# A minibinder against bacterial peptide deformylase

Target, peptide deformylase: MDIRVIPDKMLRAKAQKVKSFTEEDRRIVEDMFRLMKENEVEGVGLAAPQVGISKRFVVIDLDEFHEVLINPRWEPLGKEKEEDIEGCLSVPGVYGPVERFKKIKVSFTNLYGEKITLKLDGMLSRVVQHEVDHLDGVLFIDKITDWDRIEVMPLALHYPGVVELLKEHDR

Starting binder: RRFRWREIFDRFEDDDAFEEFVEEMMEELEEVEDEEIYEKAKEALEKMIEKYKKNNGDLIEVFKLAERFFAVVFGIMRL

Computed backbone of the complex, before any changes:
């Protein structure tokens, strides 16, 4: 199981709603948690499309929050947004400023088939918004507020799709 | 600004360019106040240098360790 990187078309597809969560899907989740944490830079979220699975589920492992979110949906709680630096395993070596809603309400099904609704803020709110975007074929690079404030790490040099992205935004 | 990311391409042309990059990373490291962050960043830098000296034309592991260094120093995570 490998993480898909730009310009892989899977990253731009709209993932299908999960009707049943199979034992195979459970093994995929286990592998996703492992892949997310095997990087030199800590990964705190991963969406199924990033591993080539066009299904609407994501995994998050941030602090005490360790969950699989199946068919997640969220809505803003208020209008406040905040900007912070985001990076993504599917866009290696690129980090940039993105605005997200400060507070959200998220609903999802967990591994046990239970319907969960939570109010989230801060980094966890940001991570959920970022991961759910993947399910709709949206990458954080689509939402970078200021391309003059991105950071580019040497790892980007290894990926031709990332180099092409950088050239597209070079003045 | 137009050549900012292109400067990264130049950092790995030869040993002299790499040494300049290391010096810049050491300057960033010296500005770190938190002891635990400092030690983590220092470890990544030392491993990066070791990997560079042992590489056989493939710099991907060097690049990953450079990214670790900056992520630790600036508190960056991949979402």
């Amino acid at each position: 199981m490998d993480i898909r990187v730009i310009p892989d078309k899977m990253l731009r597809a709209k993932a299908q709603k999960v009707k049943s969560f199979t034992e195979e899907d459970r093994r995929i989740v286990e592998d996703m948690f492992r892949l997310m944490k095997e990087n030199e830079v800590e990964g705190v979220g991963l969406a199924a499309p990033q591993v080539g699975i066009s299904k609407r589920f994501v995994v998050i492992d941030l602090d005490e929050f360790h969950e699989v979110l199946i068919n997640p949906r969220w809505e803003p709680l208020g209008k406040e947004k905040e900007e912070d630096i985001e990076g993504c395993l599917s866009v290696p070596g690129v980090y940039g400023p993105v605005e997200r809603f400060k507070k959200i309400k998220v609903s999802f099904t967990n591994l046990y088939g239970e319907k969960i609704t939570l109010k989230l803020d801060g980094m966890l709110s940001r991570v959920v918004q970022h991961e759910v975007d993947h399910l709709d074929g949206v990458l954080f690079i689509d939402k970078i507020t200021d391309w003059d404030r991105i950071e580019v790490m040497p790892l980007a040099l290894h990926y031709p799709g990332v180099v092409e992205l950088l050239k597209e935004h070079d003045r | 600004r137009r050549f900012r990311w292109r400067e990264i391409f130049d950092r790995f042309e030869d040993d002299d360019a790499f040494e300049e990059f290391v010096e810049e990373m050491m300057e960033e490291l010296e500005e770190v106040e938190d002891e635990e962050i400092y030690e983590k960043a220092k470890e990544a830098l030392e491993k990066m240098i070791e990997k560079y000296k042992k590489n056989n034309g493939d710099l991907i592991e060097v690049f990953k360790l450079a990214e670790r260094f900056f992520a630790v120093v600036f508190g960056i995570m991949r979402l």

The binder's C-terminal tail lies among target V44, E86, G87, L89, Y95 and H130. Binder helices 1, 2 and 4 surround a nonpolar patch running from target V152 to L157, and helix 4 also meets target E40 and V41. All structures and binding outcomes here are computational predictions, not experimental measurements.

## The tail and helix 4

The first mutant is R1L/A66K/M77E. Binder R1 has no steady contact, A66 touches target P154, and M77 rests on target V44, L62 and M123. The calculation strongly disfavors it and finds no reliable bound arrangement. Placing charges against nonpolar surfaces may be responsible.

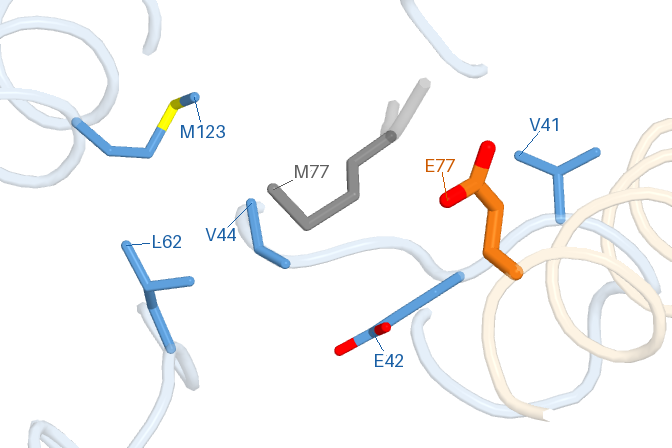
M77E, overlaid on the earlier pose near target V44, L62 and M123, with the old side chain gray, the new one orange and target residues blue. Only one of the repeated predictions is pictured each time, with dashes for its possible hydrogen bonds; the description keeps to bonds found in a majority of the models.

I60H/F63Y/R68N/R78F replaces residues that contact, respectively, target H158, the P154 patch, E40 and the L89/Y95 pocket. It scores far below the starting design, again without a credible placement. Losing the R68 salt bridge to target E40 could contribute, but no edit is isolated.

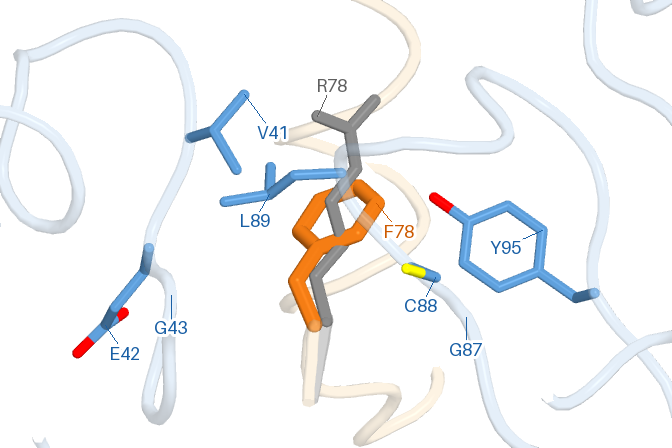
R78F near target V41, L89 and Y95.

M77P alters only the methionine lying on target V44, L62 and M123, and is predicted to diminish binding. Proline keeps V44 and M123 but misses L62. Its short, rigid ring probably fits the tail's path less well.

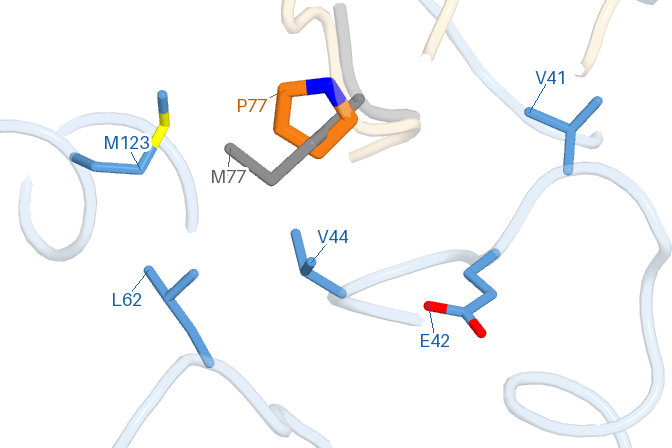
M77P beside target V44, L62 and M123.

In I8L/I60L/R78Y/L79I, the original I8 covers the target's nonpolar patch, I60 meets target H158, R78 lies against target L89 and Y95, and L79 against target E86, R126 and H130. The mutant scores above the start and becomes the running best. Both new leucines keep their predecessors' partners. Y78 retains backbone hydrogen bonds to target E42 and V44, adds packing on V41 and C88, and hydrogen-bonds to Y95 and the G93 backbone, while I79 adds target V44 and V127. A ring with a polar tip plausibly suits the pocket at 78, though the credit is shared.

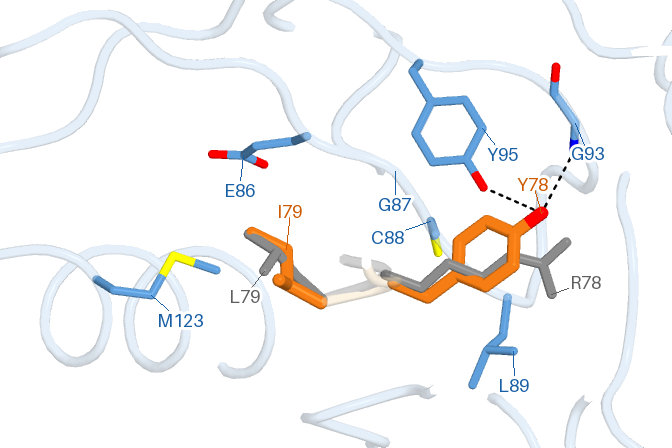
R78Y and L79I among target E86, C88, L89, G93 and Y95.

I79N changes the terminal residue, which touches target V44, E86, R126, V127 and H130. The result is a predicted loss. Asparagine gains hydrogen bonds to the target backbone but leaves V44, R126 and V127, suggesting that nonpolar packing matters more here.

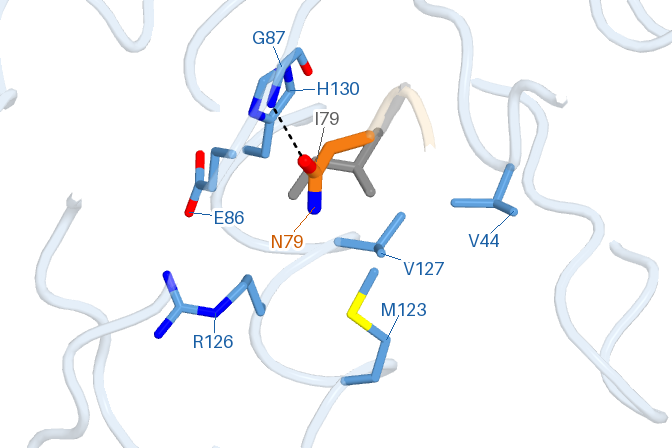
I79N near target V44, G87, V127 and H130.

I79L, at the same site, is predicted to be tolerated, scoring level with the running best, which keeps I79. Leucine trades target V44 and V127 for M123. Either aliphatic shape seems adequate, so L79I probably did not drive the earlier gain.

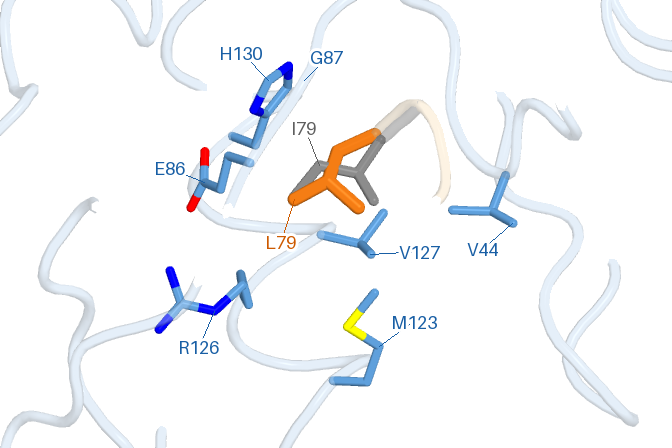
I79L near target V44, M123 and V127.

L65K/F70L/Y78R/I79L edits a residue grazing target E40, the ring on target M153, and both pocket-bound tail residues. It scores far below the running best. K65 forms a salt bridge with target E40 as R68 loses its own, L70 stays on M153, and R78 gives up the tyrosine's contacts with G93 and Y95. Since I79L alone is predicted to be neutral, the other edits are the likelier cause.

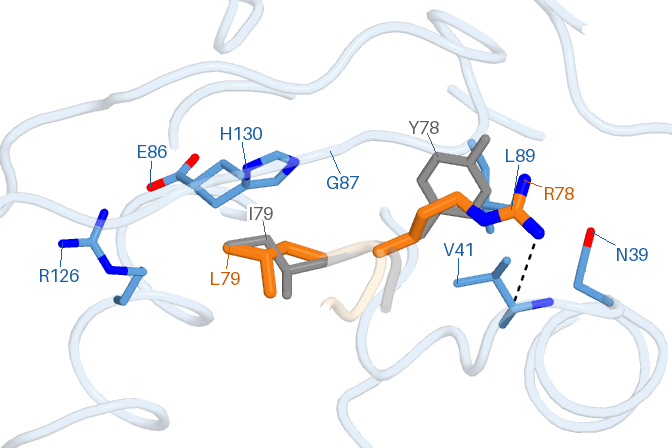
Y78R and I79L among target V41, E86, L89 and H130.

## The face of helix 4

In R4Q/L60F/K64R/F70I, binder R4 starts without a steady partner, while L60, K64 and F70 touch target H158, E40 and M153, respectively. The calculation disfavors this mutant. F60 and R64 both reach target L155, R64 forms a salt bridge with E40, and I70 still meets M153, so the contacts do not explain the loss.

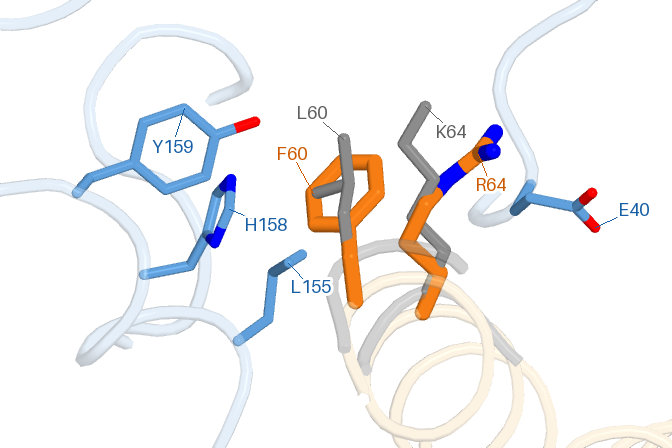
L60F and K64R near target E40, L155 and H158.

F63Y adds a hydroxyl to the ring lying on target P154, L155 and L157. Predicted binding is essentially unchanged, and the edit is not kept. Tyrosine preserves those contacts and reaches target H158, apparently finding room for its hydroxyl.

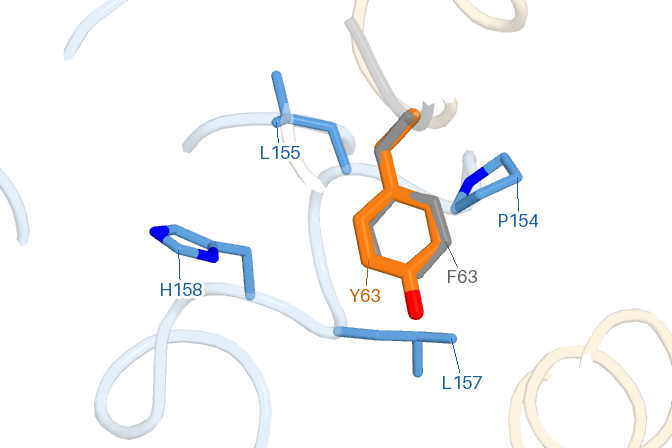
F63Y against target P154, L155, L157 and H158.

E67T replaces a glutamate that touches target V41, M153 and L155 and hydrogen-bonds to Y95. It is predicted to boost binding and joins the running best. Threonine stays on M153 and L155 and hydrogen-bonds to the L155 backbone, while binder A66 regains target P154. A small, uncharged side chain may let the helix settle closer to the patch.

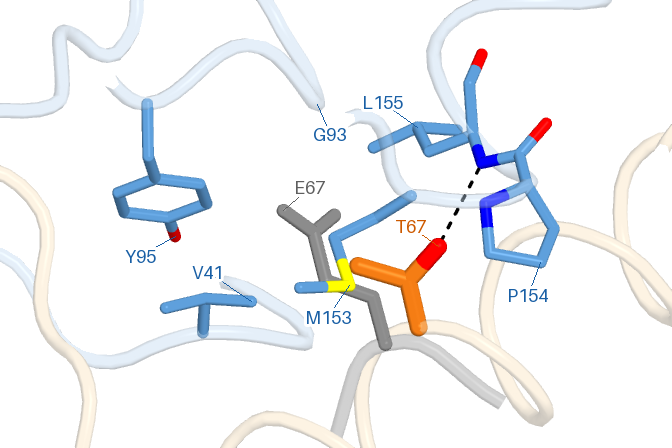
E67T near target Y95, M153 and L155.

## The N-terminal region and neighboring contacts

F12Y modifies a ring packed against target P154 and L157. A large predicted loss follows. Tyrosine keeps L157 but loses P154, probably because this nonpolar spot accommodates a hydroxyl poorly.

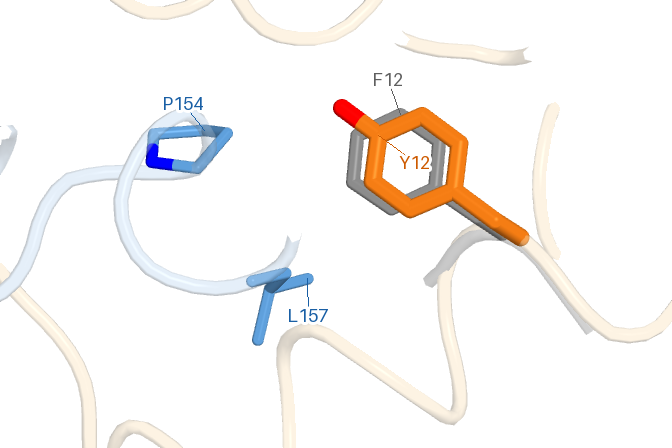
F12Y beside target P154 and L157.

In R1K/F3H/L8I/F12L, the original R1 brushes target D170, F3 touches target W147, H169 and D170, and L8 and F12 cover the patch. The mutant is strongly disfavored by the calculation. K1 and H3 make no steady contact, I8 keeps only target P154, and L12 merely grazes it. Thinner packing across this region is a likely cause.

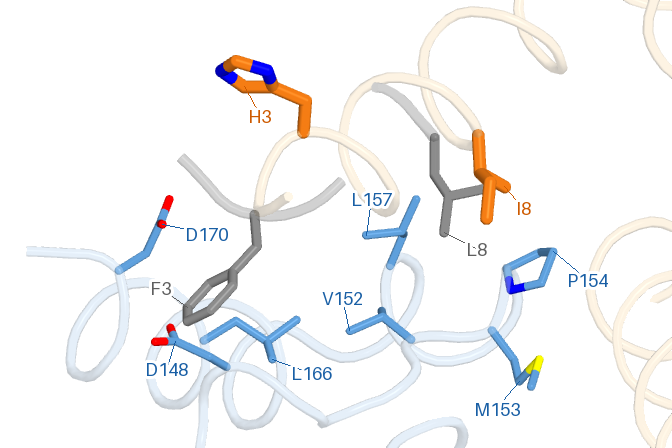
L8I and F3H near target V152, P154, L157 and D170.

I76L reshapes the tail residue resting on target Y95. It is predicted to be advantageous and is carried forward. Leucine has the same partner, so local contacts do not explain the gain. Farther away, binder W5 exchanges target V152 for L157 and forms a backbone hydrogen bond with target R171.

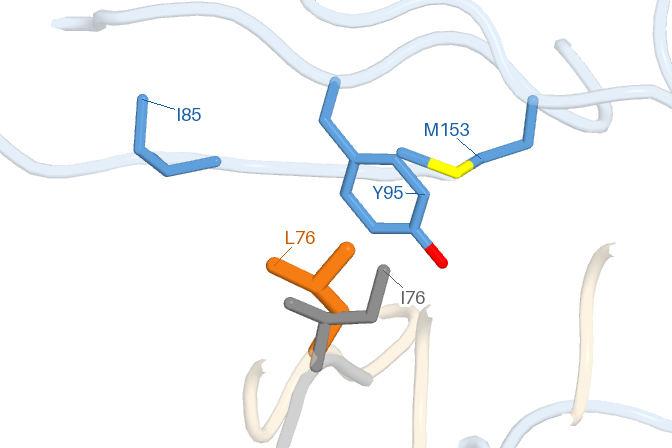
I76L near target I85, Y95 and M153.

R4T/F9E/F63Y alters an arginine bonded to the target D170 backbone, a ring on target L157, and another spanning target P154, L155, L157 and H158. It scores above the running best and replaces it. T4 lies against target R171, E9 hardly reaches L157, and Y63 keeps the old contacts. F63Y alone scored as neutral earlier, hinting at a role for the other edits, but the contacts offer no clear reason.

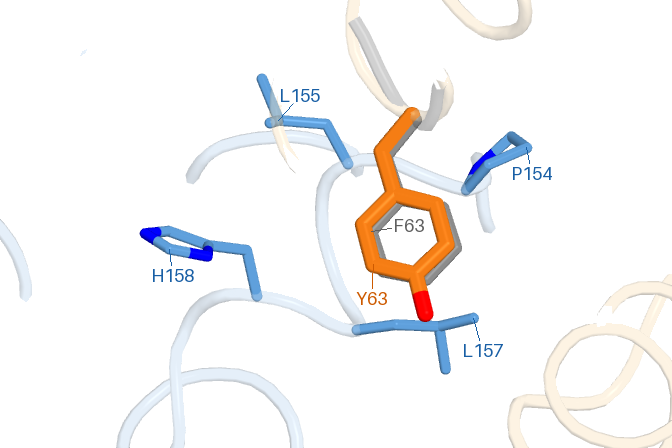
F63Y alongside target P154, L155, L157 and H158.

In F3I/F12R/F21L, the outgoing F3 grazes target V152 and R171, F12 touches target P154 and L157, and F21 also touches P154. The mutant is predicted to be severely damaging. None of the replacements holds a steady contact, and binder W5 loses target L157 and V163. Removing the rings around P154 probably loosens this side of the interface.

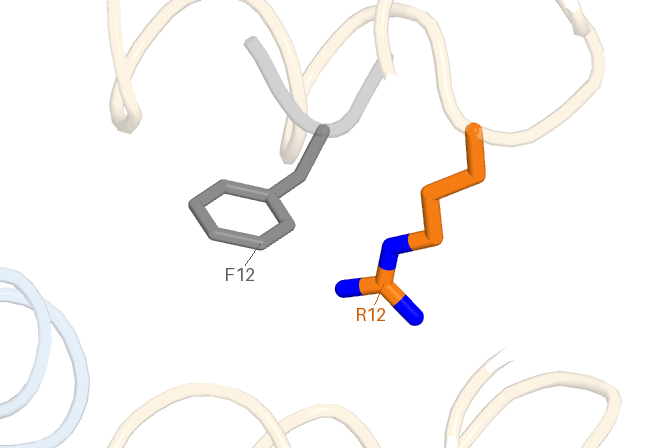
F12R, with the old binder overlaid on the new pose and no target residue near enough to draw.

R1V/F21V/A71E replaces residues that brush target E151, pack on target P154 and touch target V41, respectively. It falls far below the running best in the calculation. V1 and V21 lack steady contacts, and E71 shifts to a hydrogen bond with target Y95. Lost packing at 21 and a new charge at 71 are both plausible causes.

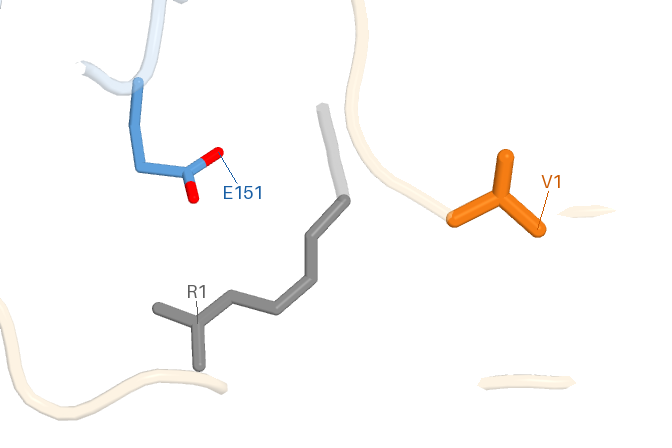
R1V near target E151.

In R2H/L8Y/A66G/I79L, the original R2 skims target D148 and E151, L8 covers the patch, A66 touches target P154, and I79 fills the terminal pocket. The outcome is a predicted loss. H2 and Y8 gain hydrogen bonds to target E151 and the V152 backbone, respectively, and L79 again reaches target M123. G66 nearly loses P154 and may also destabilize its helix, although its effect is not isolated.

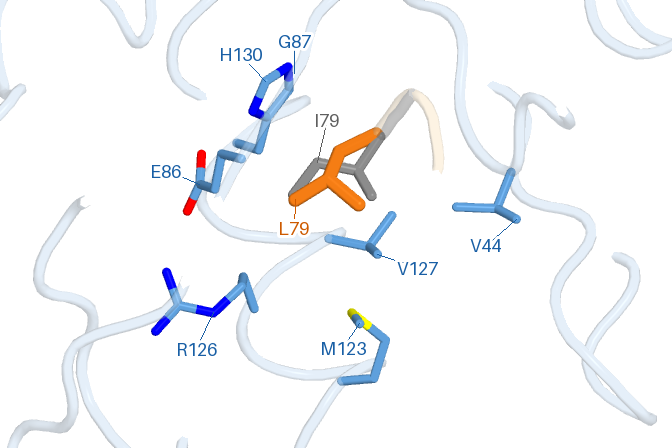
I79L among target V44, E86, M123 and H130.

## What the target wants

The best design overall carries R4T/I8L/F9E/I60L/F63Y/E67T/I76L/R78Y/L79I and scores far above the start, with a confidently predicted interface.

Best binder: RRFTWRELEDRFEDDDAFEEFVEEMMEELEEVEDEEIYEKAKEALEKMIEKYKKNNGDLLEVYKLATRFFAVVFGLMYI

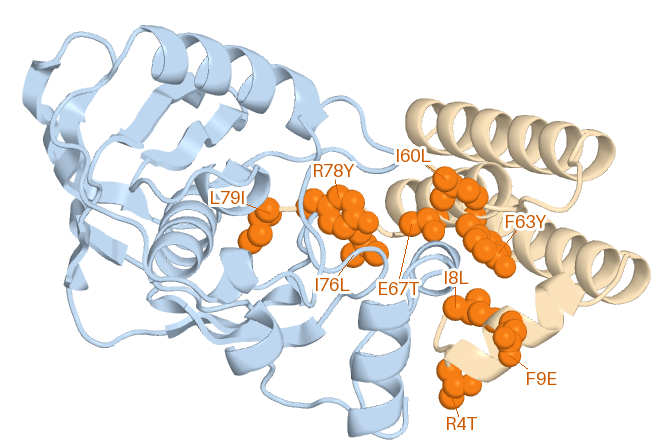
The whole complex, with the target pale blue, the binder pale orange and side chains that differ from the start as orange spheres.

The predictions favor close, largely nonpolar packing around target P154, supplied by binder L8, F12, F21, A66 and either phenylalanine or tyrosine at 63, with F70 on target M153 and W5 on the target's C-terminal helix. F12 is especially sensitive, as even an added hydroxyl is heavily penalized. At 67, a small threonine able to bond to the target L155 backbone is preferred to glutamate.

In the tail, the calculations favor leucine over isoleucine at 76, methionine over proline at 77, and isoleucine or leucine over asparagine at 79. Tyrosine at 78 appears well suited to the pocket beside target L89 and Y95, although that evidence comes from combined edits. Other combined mutants argue against shrinking the rings at 12 and 21 and, less directly, against charges at 66, 71 and 77. Added hydrogen bonds or salt bridges do not reliably bring a predicted gain, particularly where nonpolar packing is lost.